Reading a nanobody interface one swap at a time

The target is a Trm112 family protein from a Dadabacteria bacterium, and the chain shown may be only one domain of it. The binder is a nanobody, a single antibody domain that grips with three loops: CDR1, CDR2 and CDR3. Every structure and every change in binding described here is a computer model's prediction; none of it was observed in an experiment. Residues are numbered straight along each chain as shown, not by an antibody scheme.

Target sequence: MIDKELLEILVCPETGEPLEEAGREIIDRLNELVEIGTLVDRSGERVSEKIEGGLICRGGKYLYPVRENIPILLIENSIPAA
Starting nanobody: QVQLAETGGGLVQPGGARTLSCAASESIDSFLYMGWYRQAPGKPRELVAEINTYDISHYGDSLKGRFTISRDNAANTVNLQMNNLAPEDTALYYCNAFRIEGVELVNYWGQGTQVTVSS

Here is the predicted structure of the unmutated complex.
Amino acid sequence: MIDKELLEILVCPETGEPLEEAGREIIDRLNELVEIGTLVDRSGERVSEKIEGGLICRGGKYLYPVRENIPILLIENSIPAA
Amino acid sequence: QVQLAETGGGLVQPGGARTLSCAASESIDSFLYMGWYRQAPGKPRELVAEINTYDISHYGDSLKGRFTISRDNAANTVNLQMNNLAPEDTALYYCNAFRIEGVELVNYWGQGTQVTVSS
């Protein structure tokens, strides 16, 4: 779980908009896709390790993975959320 | 709002082939995944195939090799080619699409199209 104070200062690296924590259902579904090998990030690379959470841009277009309480705020590693 | 419309169902002879199409009311690239599920009478709904915007696909355990999923961006459809059909393939076939809206996961479903392999 990301510290709320940290979340307040984090912004989407692409748009500068605030980030929100993804709901558990999203994370569980994405991890199912990781297990079966069909989840890919924006660079086209397969996501081979489960994620512990995600941060979504306001507007919901991309999810940034969180692993070991560290947000991975790299555009190429974001997961399209449409 | 989002609408998925399946076509291509019907009666088919054993060993025959059939292509199902799912037309979407929005660009098929707006969804994380699109796919096909089926439900035979008295059985739970099961995954047939799914495909993402990078053309990476996954098939249900018992269906690999006979079915092929593909995207047709020009027609804005996701298609399921079914070959060597058998009576056990008889089911209602549903198109599914999902994406994240805000911080929630949203699934969309079509009404289904019946495929009946004659007996």

The modelled site on the target has three parts. A helix offers oily residues (I26, L30, L33, I36) alongside charged E25 and R29. A strand and turn run from E20 to G23. Two loops complete it: T38 to V40, and the chain's end, P80 to A82.

In the starting design, the binder's CDR1 places L32 against P80 and A81, and Y33 against L33, T38 and L39, with hydrogen bonds to the backbone of T38 and L39. In CDR2, E50 forms a salt bridge with R29, N52 hydrogen-bonds to the backbone of T38, and Y54, I56 and H58 lie over V40, T38 and I36. In CDR3, F98 rests on R29 and L33, R99 on A82, I100 on I26 and A81, V103 on E20, and L105 on I26 and R29. I100 and V103 also pair backbone to backbone with A81 and G23. The binder's E104 sits near the target's E25, a like charge.

Does S57->R/R99->D/G102->L reduce the binder's affinity for the target? S57, in CDR2, only grazes the target's T38. In CDR3, R99 rests on A82 and G102 just reaches I56.

Prediction: Yes, affinity seems to decrease. The model cannot place this mutant reliably, so its new contacts can't be read. The swaps alter charge at two positions and add bulk at a third, and any of these may contribute. The starting design remains the best so far.

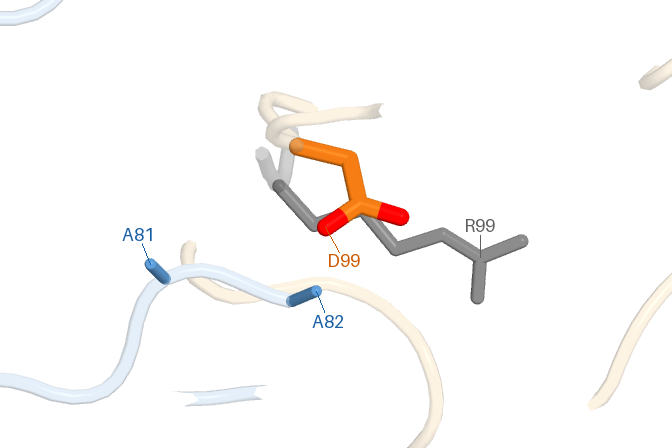
Close-up of R99->D near the target's A81 and A82, with the old side chain in gray, the new one in orange and the target's residues in blue. Here and below, any dashes link polar atoms that lie close in one sampled model; the text goes by what most predictions agree on, which may be fewer bonds.

In which direction does Y54->D push binding? Y54 is a CDR2 residue whose ring lies against the target's V40.

Prediction: Nowhere, or close to it; binding stays about where it was. D54 only skims V40, and the binder's N52 loses its hydrogen bond to the backbone of T38. Those losses would suggest a weaker complex, so the contacts don't explain the level result. The swap is not kept.

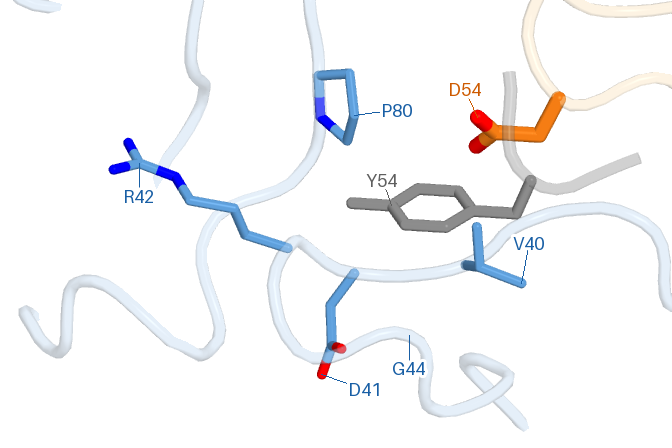
Close-up of Y54->D, with the target's V40, D41, R42, G44 and P80.

Consider F98->D. Does it raise, lower or preserve binding to the target? F98, in CDR3, rests on the target's R29 and L33.

Prediction: Raises it. D98 forms a salt bridge with R29, while the binder's L32 gives up its contact with P80. The likely reason is charge: a negative side chain suits the positive R29 better than an uncharged ring does. This mutant becomes the best design so far.

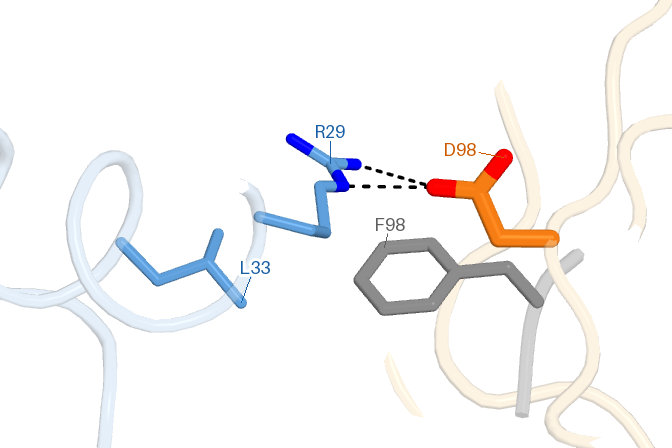
Close-up of F98->D, with the target's R29 and L33.

Is binding to the target diminished in the Y33->L/I56->P/E104->R variant? Y33, in CDR1, touches the target's L33 and hydrogen-bonds to the backbone of T38. I56, in CDR2, covers T38 and V40. E104, in CDR3, now makes only slight contact with I26.

Prediction: No; it is enhanced. The binder's new L33 lies against the target's R29, P56 has no steady contact, and R104 touches I26 as lightly as E104 did. The binder's H58 moves from I36 to T38. Fewer contacts go with a better result, so the contacts don't explain it, and the three swaps can't be separated. All three are carried forward.

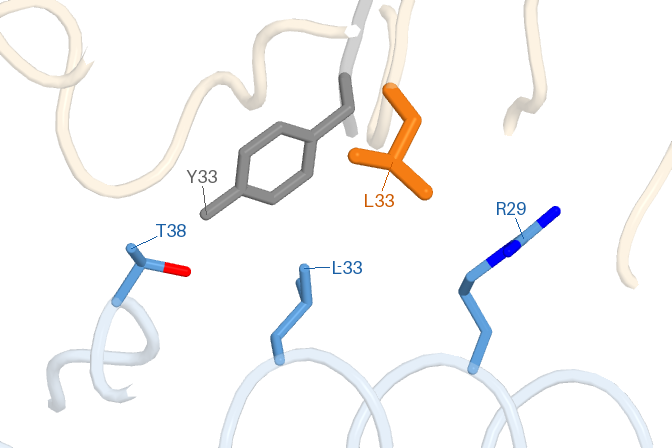
Close-up of Y33->L, with the target's R29, L33 and T38.

Would the L32->D variant bind the target better or worse than the best design so far? L32 is a CDR1 residue, and it now lies against the target's R29 and L30.

Prediction: Far worse. The model loses any dependable placement of the mutant. This is a single swap, so the drop belongs to position 32 alone. A likely reason is that a charged side chain is a poor replacement for an oily one beside L30. L32 stays.

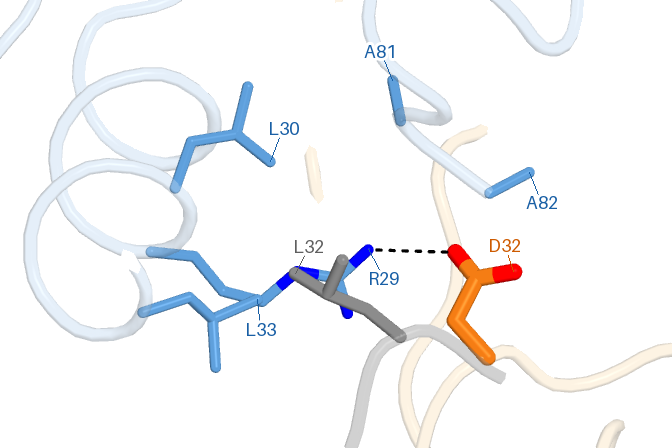
Close-up of L32->D, with the target's R29, L30, L33, A81 and A82.

Would you expect Y54->S/D98->Y to destabilise the binder–target complex? Y54 has settled into a richer spot than it had at the start: it touches the target's L30, L33, L39, I79 and P80, and hydrogen-bonds to the backbone of P80. D98 holds its salt bridge with R29.

Prediction: Yes, the complex is likely destabilised, and by a wide margin. No trustworthy arrangement emerges, so new contacts can't be listed. Losing the negative charge opposite R29 probably hurts, though the smaller side chain at 54 may share the blame. Neither swap is kept.

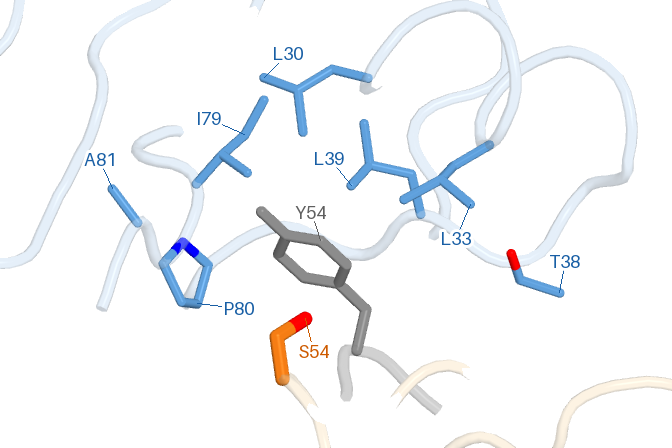
Close-up of Y54->S, the variant laid onto the earlier design's pose, with the target's L30, L33, T38, L39, I79, P80 and A81.

Does L33->Y/V103->P reduce the binder's affinity for the target? The binder's L33 lies against the target's R29. V103, in CDR3, covers E20, E21 and A22, and its backbone pairs with that of G23.

Prediction: Yes, affinity seems to decrease sharply. Y33 now touches the target's L33 instead of R29. P103 keeps the backbone pairing with G23 but covers only E20. The smaller contact at 103 may be part of the cause, but the two swaps came together and can't be told apart. The best design so far is unchanged.

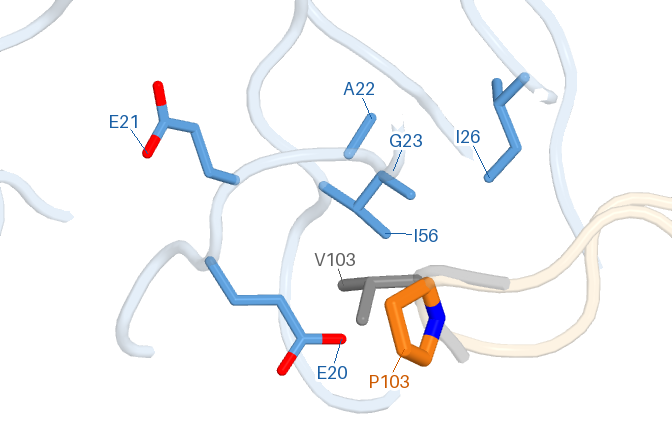
Close-up of V103->P, with the target's E20, E21, A22, G23, I26 and I56.

In which direction does T53->V/Y54->D push binding? T53, in CDR2, has no steady contact with the target. Its neighbour Y54 has the wide set of contacts described earlier, from L30 to P80, plus the hydrogen bond to the backbone of P80.

Prediction: Upward. V53 now covers the target's P80, A81 and A82, while D54 keeps only P80. Elsewhere the binder's L32 reaches A81, N52 regains its bond to the backbone of T38, and P56 meets T38, though H58 lets go of T38. Oily V53 probably suits the proline and alanines at the chain's end. Both swaps are carried forward.

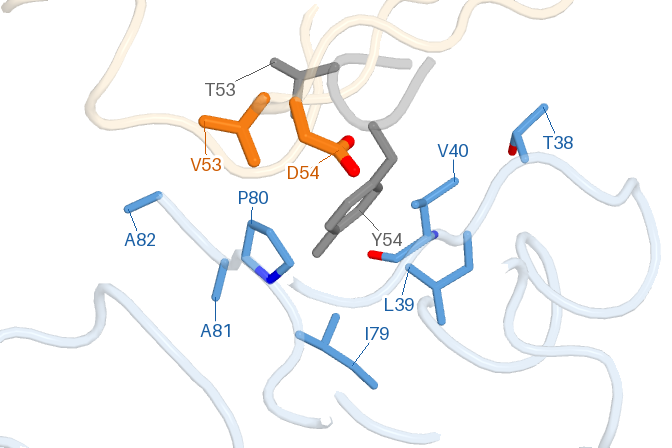
Close-up of T53->V/Y54->D, with the target's T38, L39, V40, I79, P80, A81 and A82.

Consider D29->E/D98->E. Does it raise, lower or preserve binding to the target? D29, in CDR1, grazes the target's A82, and D98 holds the salt bridge with R29. Both swaps keep the charge and lengthen the side chain.

Prediction: Lowers it, by a lot. E98 still bridges to R29, and the binder's R99 gains A82. But E29 has no steady contact, L32 loses A81, V53 loses A82 and V103 loses E21. Charge alone is evidently not enough; the extra length may disturb the fit, though which glutamate matters more is unknown. Neither is kept.

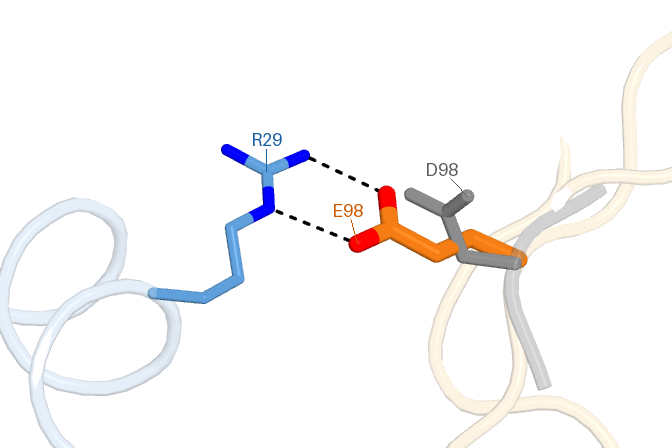
Close-up of D98->E, the old binder laid onto the new pose, with the target's R29.

Is binding to the target diminished in the I100->M/L105->F variant? Both residues are in CDR3. I100 lies against the target's I26 and A81, and L105 against E25, I26 and R29.

Prediction: Yes, greatly diminished. The model finds no placement it can stand behind. Both newcomers are oily too, so the loss probably reflects size and shape rather than greasiness, but the pair can't be split. I100 and L105 stay.

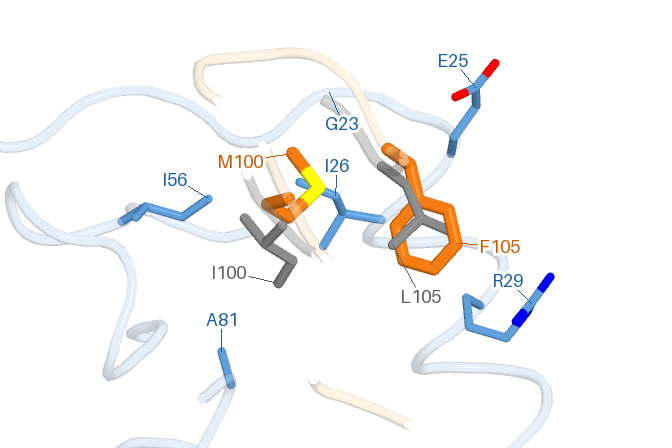
Close-up of I100->M/L105->F, the variant laid onto the earlier design's pose, with the target's G23, E25, I26, R29, I56 and A81.

Would the E50->T/S57->T variant bind the target better or worse than the best design so far? Both positions are in CDR2. E50 no longer bridges to R29 and only brushes the target's L33 and I36. S57 touches T38 lightly.

Prediction: Better. T50 has no steady contact, and T57 touches T38 as lightly as before, so the contacts say little about why. One possibility is that a charge beside two oily residues costs more than it returns. The two swaps are carried forward together, without knowing which one helps.

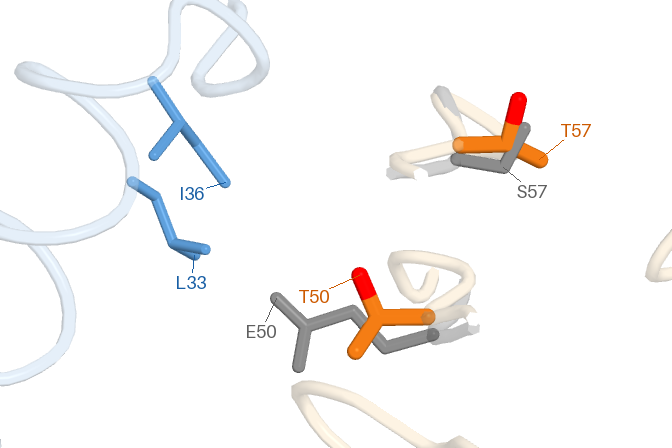
Close-up of E50->T/S57->T, with the target's L33 and I36.

Would you expect L32->T/I100->V to destabilise the binder–target complex? L32 lies against the target's L30 and A81, and I100 against I26 and A81.

Prediction: Yes, the complex is likely destabilised, severely. The whole binder shifts. T32 touches K61, A81 and A82, and V100 touches I26 and G59. The backbone of the binder's D29 bonds to K61, V53 meets Y62, and D54 hydrogen-bonds to Y62. In exchange, N52 loses T38, V53 loses A82 and D54 loses P80. Both swaps trim an oily side chain, which may loosen the original seat. Neither is kept.

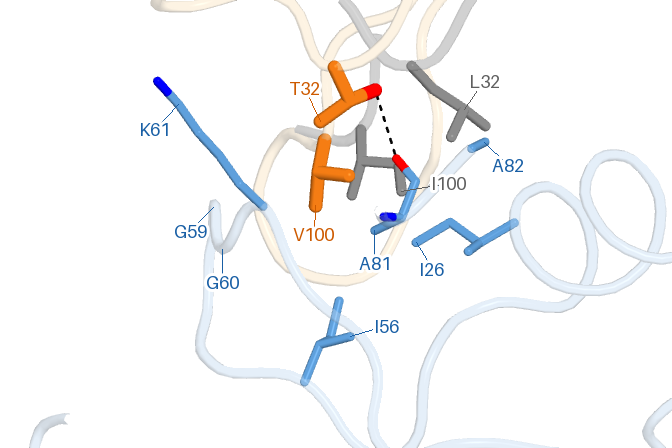
Close-up of L32->T/I100->V, with the target's I26, I56, G59, G60, K61, A81 and A82.

Does T57->P/D98->S/R104->L reduce the binder's affinity for the target? T57 grazes the target's T38, D98 bridges to R29, and R104 makes slight contact with I26.

Prediction: Yes, affinity seems to decrease heavily. No reliable pose comes back. Serine has no charge to offer R29, which is a likely part of the loss, but the swaps at 57 and 104 can't be cleared. The best design so far stands.

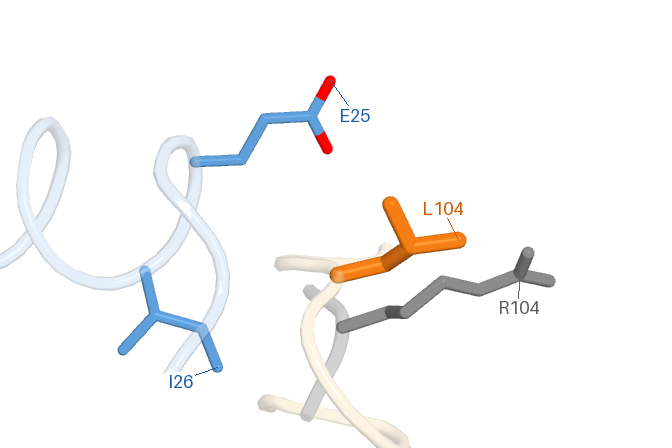
Close-up of R104->L, the variant laid onto the earlier design's pose, with the target's E25 and I26.

In which direction does L33->Q/I100->N push binding? The binder's L33 now lies against the target's L33, and I100 against I26 and A81.

Prediction: Downward, a long way. The mutant can't be placed with any assurance. Both swaps put a polar side chain where an oily one met oily neighbours, a probable cause, though the share of each is unknown. Both old residues stay.

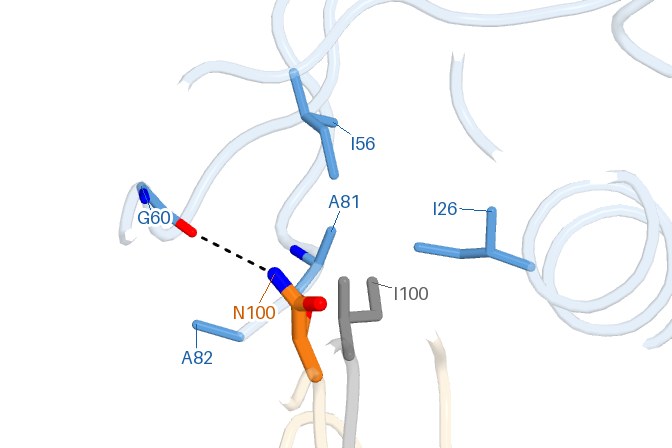
Close-up of I100->N, with the target's I26, I56, G60, A81 and A82.

Consider L32->F/V53->Y/R104->I. Does it raise, lower or preserve binding to the target? L32 touches the target's L30 and A81, V53 covers P80, A81 and A82, and R104 brushes I26.

Prediction: Lowers it, by a large amount. F32 keeps L30 and A81 and adds L33. Y53 touches L39 and P80 and hydrogen-bonds to the backbone of V40, but loses both alanines. I104 still only brushes I26. The binder's L33 loses the target's L33, and D54 loses P80. The added rings may crowd their neighbours, but no single swap can be blamed. None is kept.

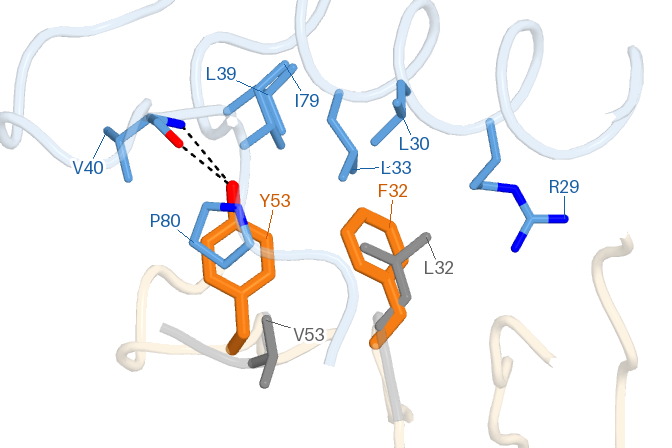
Close-up of L32->F/V53->Y, with the target's R29, L30, L33, L39, V40, I79 and P80.

Is binding to the target diminished in the L32->Y/D98->F variant? L32 lies against the target's L30 and A81, and D98 bridges to R29.

Prediction: Yes, severely diminished. Again the model settles on no dependable pose. F98 gives up the charge opposite R29, a likely contributor, with the swap at 32 as a possible partner. L32 and D98 stay.

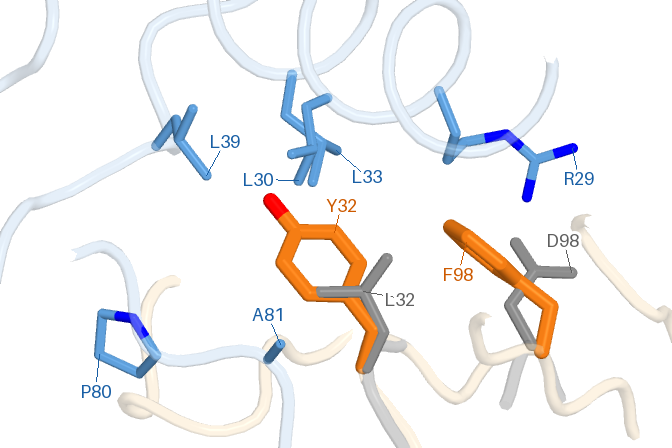
Close-up of L32->Y/D98->F, the variant laid onto the earlier design's pose, with the target's R29, L30, L33, L39, P80 and A81.

Would the F31->L/L33->I variant bind the target better or worse than the best design so far? F31, in CDR1, grazes the target's A81, and the binder's L33 lies against the target's L33.

Prediction: Neither; about the same. L31 has no steady contact, and I33 rests on R29 instead of the target's L33. Isoleucine and leucine are alike in size and oiliness, which probably explains the tolerance at 33. The swaps are not carried forward.

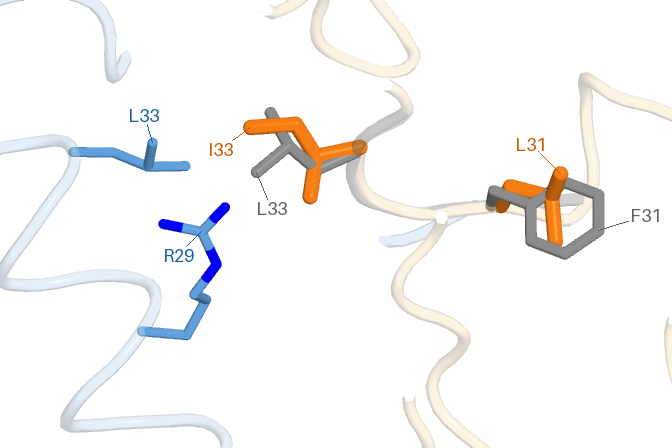
Close-up of F31->L/L33->I, with the target's R29 and L33.

Would you expect V53->T to destabilise the binder–target complex? V53 covers the target's P80, A81 and A82.

Prediction: Yes, the complex is likely destabilised, though less drastically than in the severe cases above. T53 keeps P80 and A82 but loses A81, and the binder's L33 loses the target's L33. Threonine is close to valine in size but more polar, so the likely cost is a poorer match to an oily patch. V53 stays.

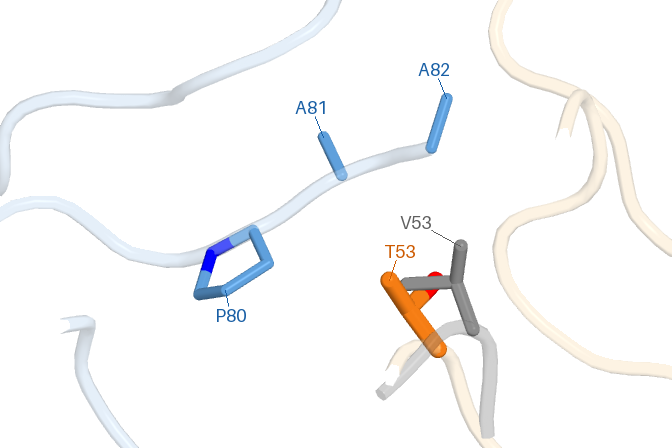
Close-up of V53->T, with the target's P80, A81 and A82.

The overall best is therefore the mutant that took in E50->T/S57->T. It carries eight swaps from the start: Y33->L, E50->T, T53->V, Y54->D, I56->P, S57->T, F98->D and E104->R. It is predicted to bind far better than the starting design, and its modelled interface is a confident one.

Final design: QVQLAETGGGLVQPGGARTLSCAASESIDSFLLMGWYRQAPGKPRELVATINVDDPTHYGDSLKGRFTISRDNAANTVNLQMNNLAPEDTALYYCNADRIEGVRLVNYWGQGTQVTVSS

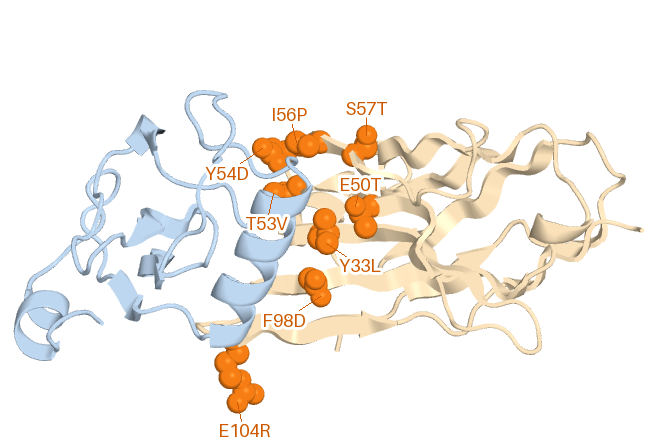
The whole final complex, with the target in pale blue, the binder in pale orange and the side chains that differ from the start as orange spheres.

What does this target want from a binder? The predictions favor an oily, mid-sized side chain at 32, against the target's L30 and A81. Leucine is best there: aspartate alone is ruinous, and threonine, phenylalanine and tyrosine all appear in failing combinations. At 33, leucine or isoleucine seems to serve.

At 53, valine suits the chain's end, and threonine is predicted to be weaker even as a lone swap. At 98, they favor a short negative side chain facing R29. Phenylalanine is weaker in a direct comparison, while glutamate, serine and tyrosine fall in mixed variants.

I100, V103 and L105 hold the CDR3 side, over I26, the E20 to A22 stretch and R29. Every replacement tried there does badly, always alongside another swap, so keeping them is the cautious choice. N52 was never changed, and its bond to the backbone of T38 is present in the final model.

Avoid polar or charged side chains where the binder meets oily residues, and avoid assuming that more contacts mean better binding. The gains that came with swaps at 50, 56, 57 and 104 are real in the predictions, but their individual causes remain open.